Redesigning a minibinder against a DUF4387 protein

The target is a DUF4387 domain-containing protein from Bacillota.

Target sequence: MVKLVEVAKILRSKNAGPFEITLDVLFDDKEIYDQIKNGGVITKEKVAKIYHLSIEDIHHLVYFDQALGIKITMARKISSGSPGDRDVYGAQQHVPLMNLEL

Starting minibinder: HEEFMDEEDEERFTQRVLQYFILVADDDEKLAKITKGLSEDQRKLVEELRDLVRSGENDEEDVREVIAELLKSENFREIIAAFEEQ

In silico complex, binder last:
Amino acid sequence: MVKLVEVAKILRSKNAGPFEITLDVLFDDKEIYDQIKNGGVITKEKVAKIYHLSIEDIHHLVYFDQALGIKITMARKISSGSPGDRDVYGAQQHVPLMNLEL
Amino acid sequence: HEEFMDEEDEERFTQRVLQYFILVADDDEKLAKITKGLSEDQRKLVEELRDLVRSGENDEEDVREVIAELLKSENFREIIAAFEEQ
């Protein structure tokens, strides 16, 4: 069993405004990137299930072949800086994705 | 004559530049550092790359051309070199 966090060069999150979060997954190994892209490991459906969102709340999921990278933009359940927000800068929103099995 | 970088090395360098922009596209503070000291023309190219990685648009030839123009800036090369050092 290989987890996403074990093969990604970078796996991180950041706010994309008060109502959206962006996840970035970058690889060094083209074979691993191609395996993930072509194997359907990371899709809007799977990300929505992991984050307990609807598919429509996954606003963008884009593969960048030249960068060996994936950018995912999704709705933030609690807007940044609001009273219920425990991660104002959105820096820890990638944690649910870390354990995704390949 | 061009003995310092083969095609594979150029591809990896393009990859690293794009990865940097993916990471900083939504980071206004780091974007400001990138644009500091750049010409107005170079700033426009930085914004073009930022828009490209945010939108997901991928024209491989256009990306290479934009990066090639940015690499003419010593300041830009130094920023990317620092990123490669991790």
């Amino acid at each position: 069993m290989v987890k996403l966090v074990e093969v990604a060069k970078i796996l991180r999150s950041k706010n994309a405004g008060p109502f959206e979060i962006t996840l970035d997954v970058l690889f060094d190994d083209k074979e691993i990137y191609d395996q993930i892209k072509n194997g359907g490991v990371i899709t809007k459906e799977k990300v929505a299930k992991i984050y307990h969102l609807s598919i429509e709340d996954i606003h963008h999921l884009v593969y960048f072949d030249q960068a060996l990278g994936i950018k995912i933009t999704m709705a933030r359940k609690i807007s940044s800086g609001s009273p219920g927000d425990r991660d104002v800068y959105g820096a820890q929103q990638h944690v649910p994705l870390m354990n995704l099995e390949l | 004559h061009e003995e310092f970088m083969d095609e594979e090395d150029e591809e990896r360098f393009t990859q690293r530049v794009l990865q940097y922009f993916i990471l900083v596209a939504d980071d206004d503070e780091k974007l400001a550092k990138i644009t500091k000291g750049l010409s107005e023309d170079q700033r426009k190219l930085v914004e073009e790359l930022r828009d490209l990685v945010r939108s997901g648009e991928n024209d491989e030839e256009d990306v290479r051309e934009v990066i090639a123009e940015l690499l003419k800036s010593e300041n830009f090369r130094e920023i990317i070199a620092a990123f490669e050092e991790q």

All structures and outcomes here were computed rather than measured, with each effect taken from a comparison of predicted interfaces.

Round 1 applied L18A+D27Y to the starting design, the first parent, and computed binding went down. In the binder's first helix, Ala18 still touched the target's Gln66 and Ala67, as leucine had. In the loop that follows, Tyr27 lay against the target's Lys14, as aspartate had. Alanine offers less surface to bury, which may have mattered, but the two substitutions could not be judged separately.

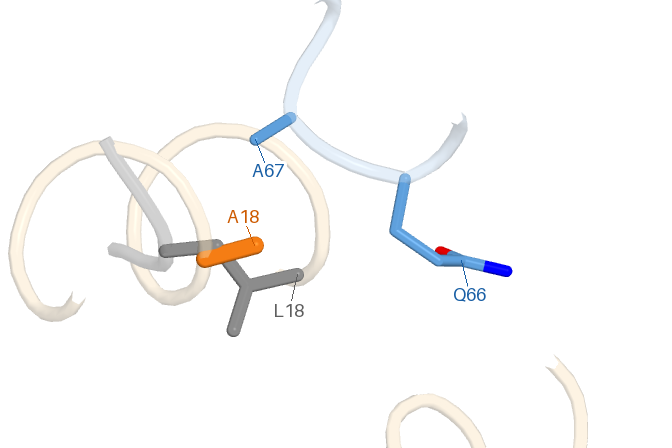
L18A beside the target's Gln66 and Ala67, with the old side chain in gray, the new one in orange and target residues in blue. Throughout, dashed lines are the polar contacts of just the one model drawn; some don't hold up in repeat predictions, and the text doesn't count them.

Round 2 tried Q15T+E60R, which left predicted binding about the same. Thr15, in the first helix, kept glutamine's contacts with the target's Ala67 and Leu68 and added a hydrogen bond to the backbone of Gln66. Arg60, in the fourth helix, only grazed Gln66, which glutamate had rested against. The binder's Asp26 also lost its salt bridge to the target's Lys71, so gains and losses may have cancelled.

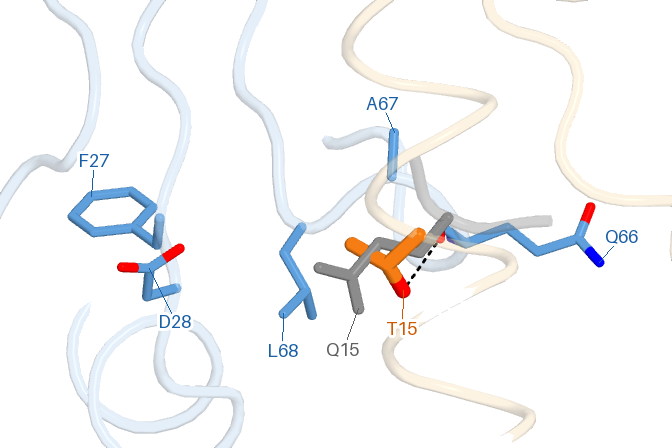
Q15T with the target's Gln66, Ala67 and Leu68.

E60M, in round 3, was predicted to be harmless. Methionine made only glancing contact with the target's Gln66. With both the negative charge and most of that contact gone at no apparent cost, the binder's Glu60 seemed to be contributing little.

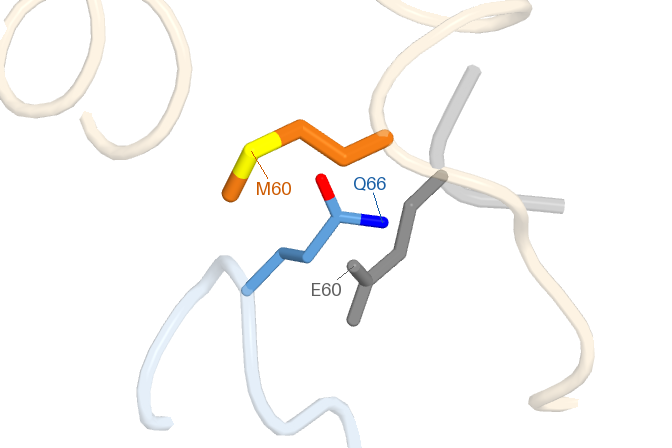
E60M next to the target's Gln66.

Round 4 introduced Q19F and was predicted to weaken binding greatly. The binder's Gln19, in the first helix, had hydrogen bonded to the target's Lys9 and to the backbone of Phe27 and Ala67, while lying against Leu26. Phenylalanine reached Ile10 and Leu26 but could make none of those bonds. A glutamine amide both donates and accepts hydrogen bonds, and a nonpolar ring was apparently a poor trade for that.

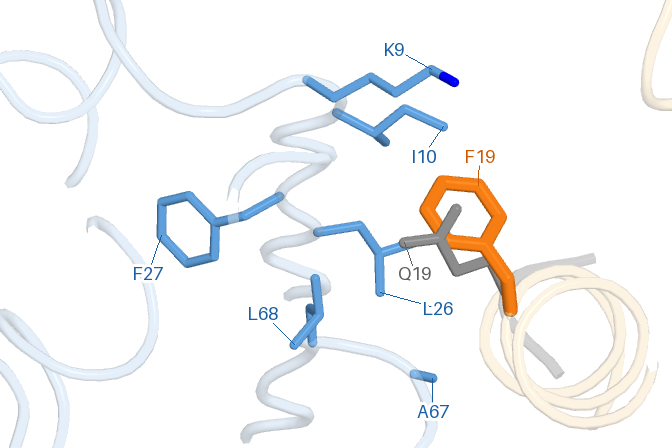
Q19F among the target's Lys9, Ile10, Leu26, Phe27 and Ala67.

With N58R in round 5, computed binding hardly moved. Asn58, in a binder loop, had only brushed the target's Phe64, and arginine found no lasting partner. There was little to lose here, and the longer, charged side chain added nothing evident.

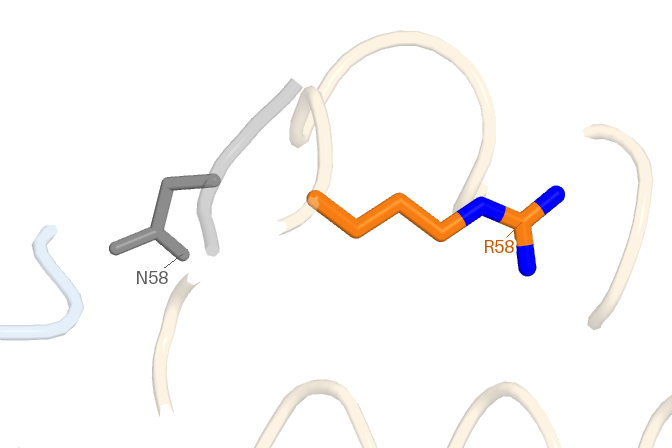
N58R with the parent overlaid on the new pose and no target residue near enough to draw.

Round 6 combined L18K+N58Q, and the result was expected to be a much weaker binder. The binder's Lys18 hydrogen bonded to the target's Gln66 but gave up leucine's contact with Ala67. Gln58 gained contact with the target's Phe64 and a hydrogen bond to the backbone of Tyr63. Placing a charge where leucine had covered a nonpolar patch is a plausible cause of the loss, though neither substitution was tested alone.

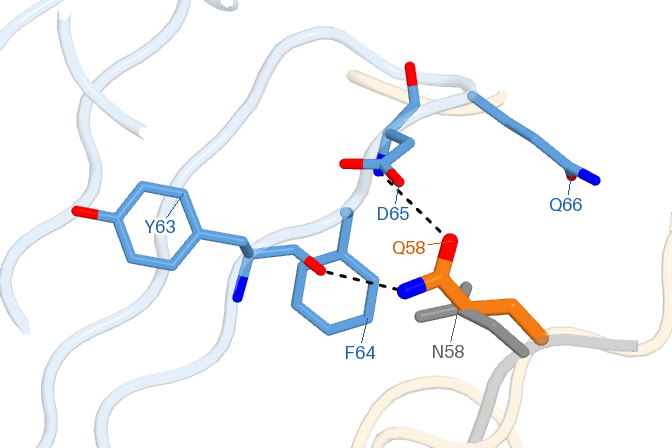
N58Q with the target's Tyr63, Phe64, Asp65 and Gln66.

D27W, in round 7, made no real difference to predicted binding. Tryptophan leaned on the target's Lys14, as aspartate had. Since a small acid and a large aromatic did equally well, this binder loop position appeared tolerant, and it was probably not the main problem in round 1.

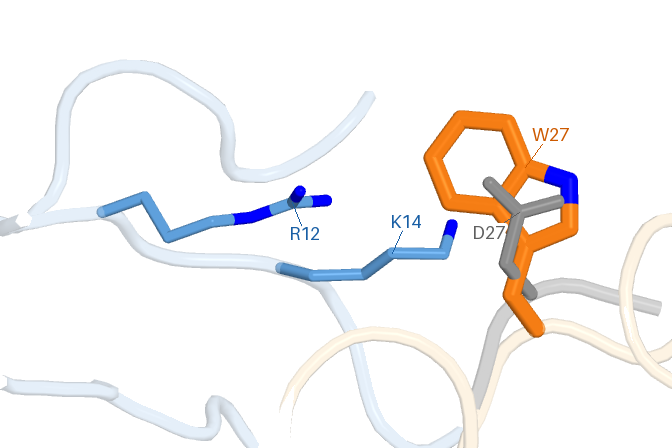
D27W near the target's Arg12 and Lys14.

Round 8 made the substitution D26E, which was predicted to improve binding. Asp26, in the loop after the binder's first helix, had formed a salt bridge with the target's Lys71. Glutamate kept it and also reached the target's Lys14, Ala16 and Thr22. The extra methylene seemingly let it lie along the strands while still pairing its charge. That came despite a close approach to the target's negatively charged Asp24 and the loss of the binder's Asp27 contact with Lys14. This design became the parent.

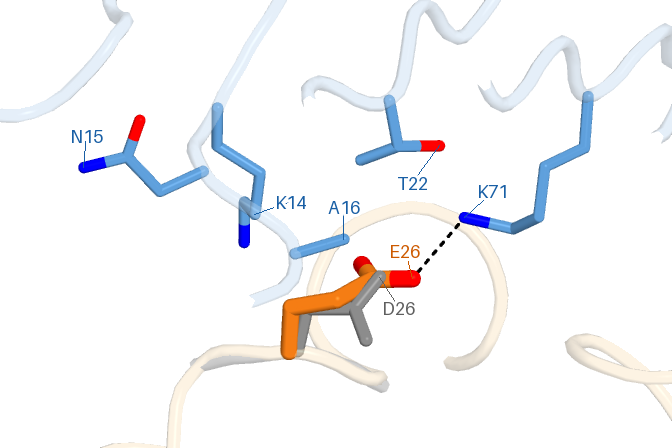
D26E with the target's Lys14, Ala16, Thr22 and Lys71.

In round 9, E60D left computed binding essentially unchanged. The shorter acid sat against the target's Gln66 just as glutamate had, again suggesting that the binder's position 60 was undemanding. The substitution was not kept.

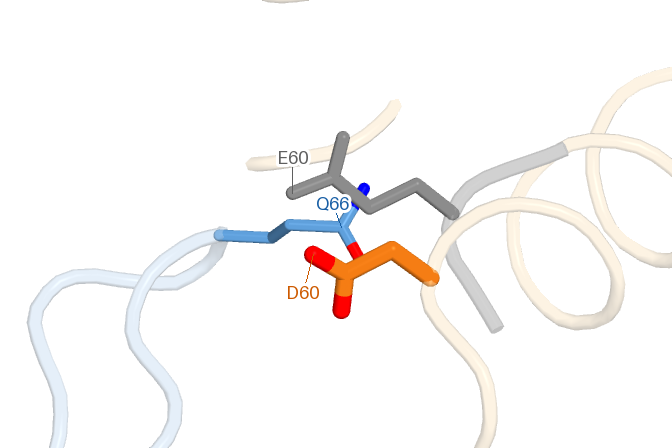
E60D beside the target's Gln66.

Round 10 tested L23Q, which was predicted to impair binding severely. Leu23, in the binder's first helix, had nestled against the target's Ile10, Arg12 and Leu26. The variant could not be placed on the target with confidence, so glutamine's contacts were unknown. A polar amide is probably ill suited to a surface made of two hydrophobic side chains and the stem of an arginine.

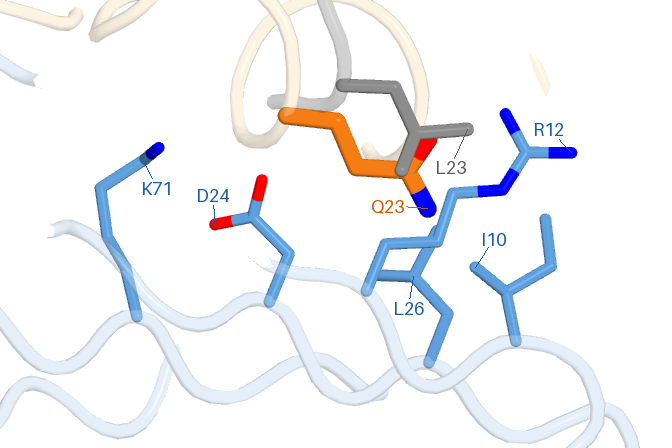
L23Q overlaid on the parent's pose, with the target's Ile10, Arg12 and Leu26.

Computed binding fell sharply with L18E+E26L in round 11. Here too, the prediction gave no reliable placement. The pair put a charge where the binder's Leu18 had met the target's Gln66 and Ala67, and removed the acid that had paired with the target's Lys71. Either could have been costly, and their shares could not be separated.

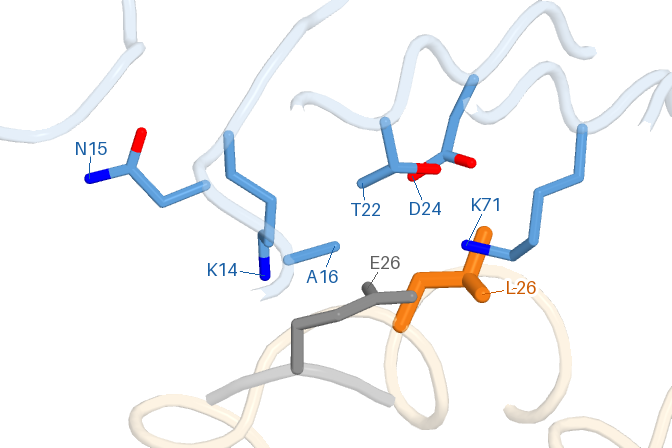
E26L overlaid on the parent's pose, with the target's Lys14, Ala16, Thr22 and Lys71.

Round 12 brought L18F+E60D, a pair predicted to strengthen binding. The binder's Phe18 retained the contacts with the target's Gln66 and Ala67 and extended to Phe64. Asp60 now also touched Phe64 and hydrogen bonded to the backbone of Asp65 and Gln66, although this put it near Asp65's like charge. Elsewhere, the binder's Val53 met the target's Lys71, and its Glu61 hydrogen bonded to Gln66.

Because E60D alone had done nothing for the same parent, the phenylalanine was the likelier driver. Its broad ring may have filled the space beside the target's Phe64 and helped Asp60 settle. Both substitutions were carried into the new parent.

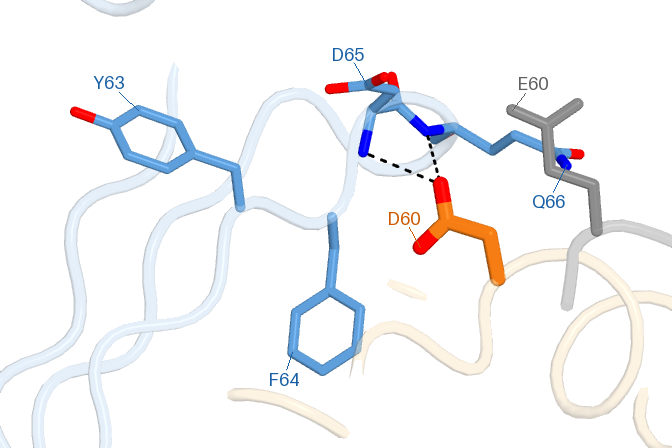
E60D with the parent overlaid on the new pose, beside the target's Phe64, Asp65 and Gln66.

V63I, in round 13, was predicted to be harmful. Val63, in the binder's fourth helix, had no consistent target contact in this parent, and isoleucine just skimmed the target's Gln66. Meanwhile, the binder's Gln19 lost its hydrogen bond to Lys9, and Asp60 lost its hold on Phe64 and the Asp65 backbone. The added bulk may have nudged the helices out of their preferred fit.

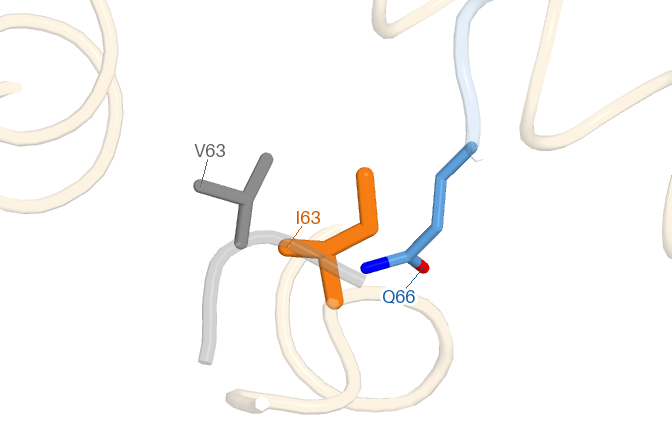
V63I near the target's Gln66, with the parent overlaid on the new pose.

Round 14 tried I22V, and computed binding dropped steeply. Ile22, in the binder's first helix, had spanned the target's Asp24, Leu26 and Phe64. Valine kept Phe64 and the hydrogen bond from its own backbone to Lys71, but fell short of the other two residues. The side chains differ by a single carbon, so this site appeared to need filling quite exactly.

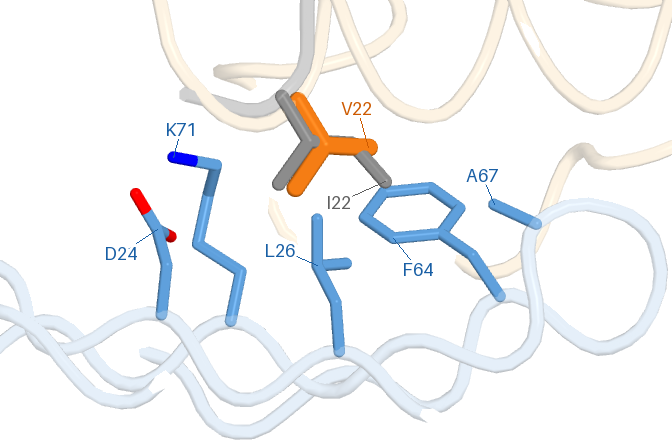
I22V with the target's Asp24, Leu26, Phe64 and Lys71.

Round 15 revisited L23Q on the current parent, and it was again predicted to weaken binding greatly. Leucine had covered the target's Ile10, Arg12, Asp24 and Leu26. Glutamine held on to none of them, and the binder shifted its position. The gain from round 12 did not make up for what looked like the loss of a hydrophobic anchor.

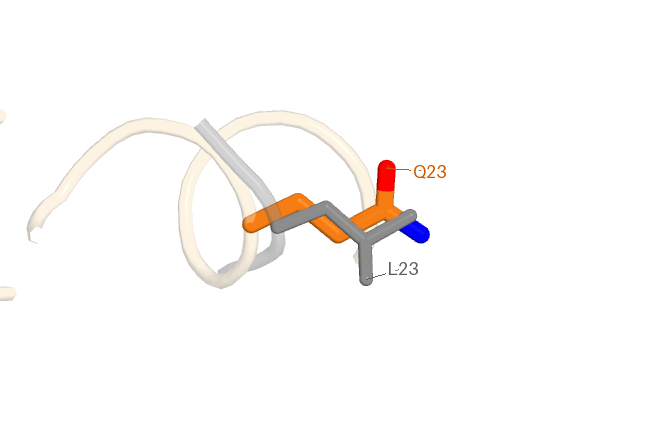
L23Q with the parent overlaid on the new pose and no target residue within drawing range.

The F18M+I22V variant of round 16 was expected to be a far weaker binder. Met18 touched the target's Gln66 and Ala67 but missed Phe64. Val22 reached Leu26 and Phe64 this time, though still not Asp24, and the binder's Glu26 slipped away from Ala16 and Thr22. I22V had already caused a large loss alone, so this round said little about the methionine.

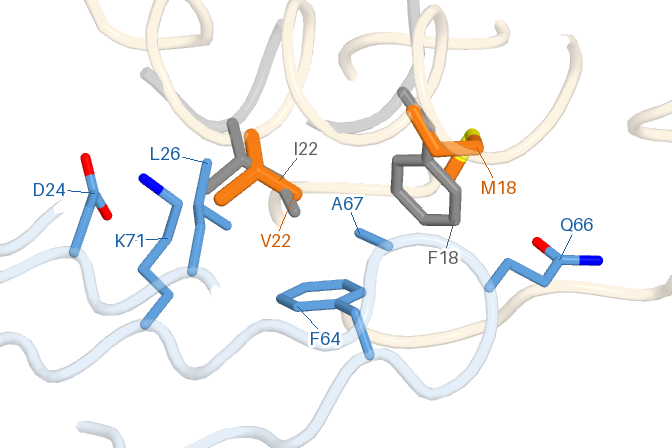
F18M+I22V with the target's Asp24, Leu26, Phe64, Gln66 and Ala67.

Round 17 took F18M by itself, and it was predicted to impair binding. Of phenylalanine's partners on the target, methionine kept Ala67 and lost Phe64 and Gln66. The binder's Asp60 also let go of Phe64 and the Asp65 backbone. Hydrophobicity alone therefore seemed insufficient at position 18: a flat, rigid ring apparently covered this patch better than a flexible chain, supporting the reading of round 12.

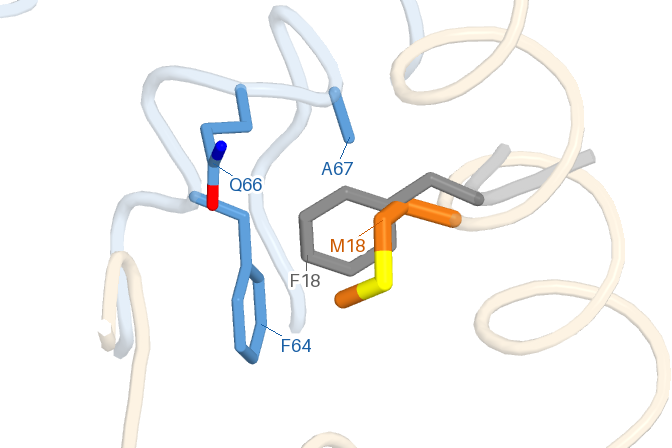
F18M against the target's Phe64, Gln66 and Ala67.

With L31I in round 18, computed binding went down. Neither leucine nor isoleucine made sustained contact with the target from this position in the binder's second helix. Even so, the binder's Gln19 lost its bond to Lys9 and Asp60 loosened from Phe64 and Asp65, as in round 13. No direct contact explained the result, though branching closer to the backbone may have disturbed the binder's own packing.

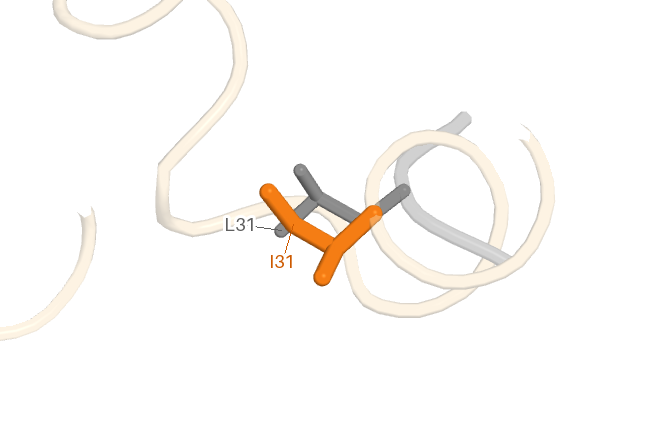
L31I, with no target residue close enough to show.

I67L, in round 19, was predicted to be harmless. This position in the binder's fourth helix stayed clear of the target with either side chain, and the only added contact was between the binder's Asp60 and the target's Asp65. The parent was retained.

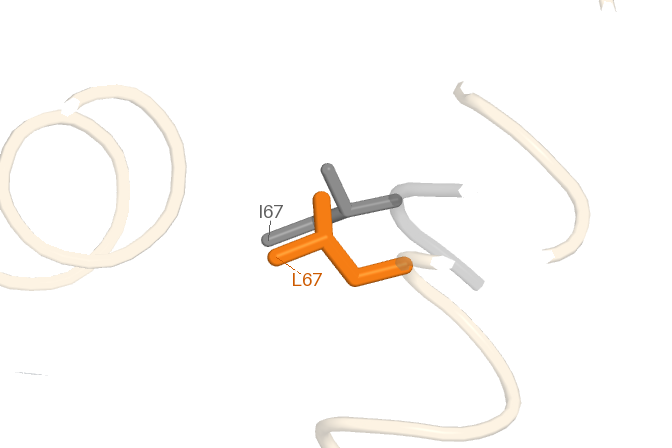
I67L, shown without target residues because none lay nearby.

The best design overall was the one from round 12, carrying L18F+D26E+E60D. It was expected to be a much stronger binder than the starting design, and its interface was predicted with confidence.

Final sequence: HEEFMDEEDEERFTQRVFQYFILVAEDDEKLAKITKGLSEDQRKLVEELRDLVRSGENDDEDVREVIAELLKSENFREIIAAFEEQ

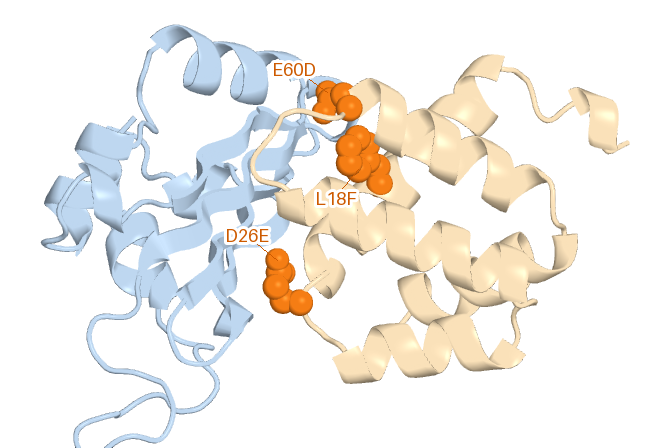
The whole final complex, with the target in pale blue, the binder in pale orange and the side chains that differ from the start as orange spheres.

For this target, the predictions favored a binder whose first helix presented well-fitted hydrophobic side chains. Position 18 did best with an aromatic ring spanning the target's Phe64, Gln66 and Ala67. Position 22 needed the reach of isoleucine across Asp24, Leu26 and Phe64, and position 23 suited leucine against Ile10, Arg12 and Leu26. Two polar binder residues complemented these: glutamine at 19, bonding to the target's Lys9 and nearby backbone, and glutamate at 26, long enough to pair with Lys71 while lying along Lys14, Ala16 and Thr22.

Binder positions 27, 58 and 60 were more forgiving, although Asp60 made useful-looking backbone bonds once Phe18 was present. The predictions argued against shortening Ile22, making Leu23 polar, or exchanging Gln19's hydrogen bonds for a nonpolar ring. Small or charged residues at 18 and the loss of the acid at 26 also fared badly, though only in paired substitutions. Even conservative changes at the binder's Leu31 and Val63 lowered computed binding, so the predictions favored leaving those supporting residues as they were.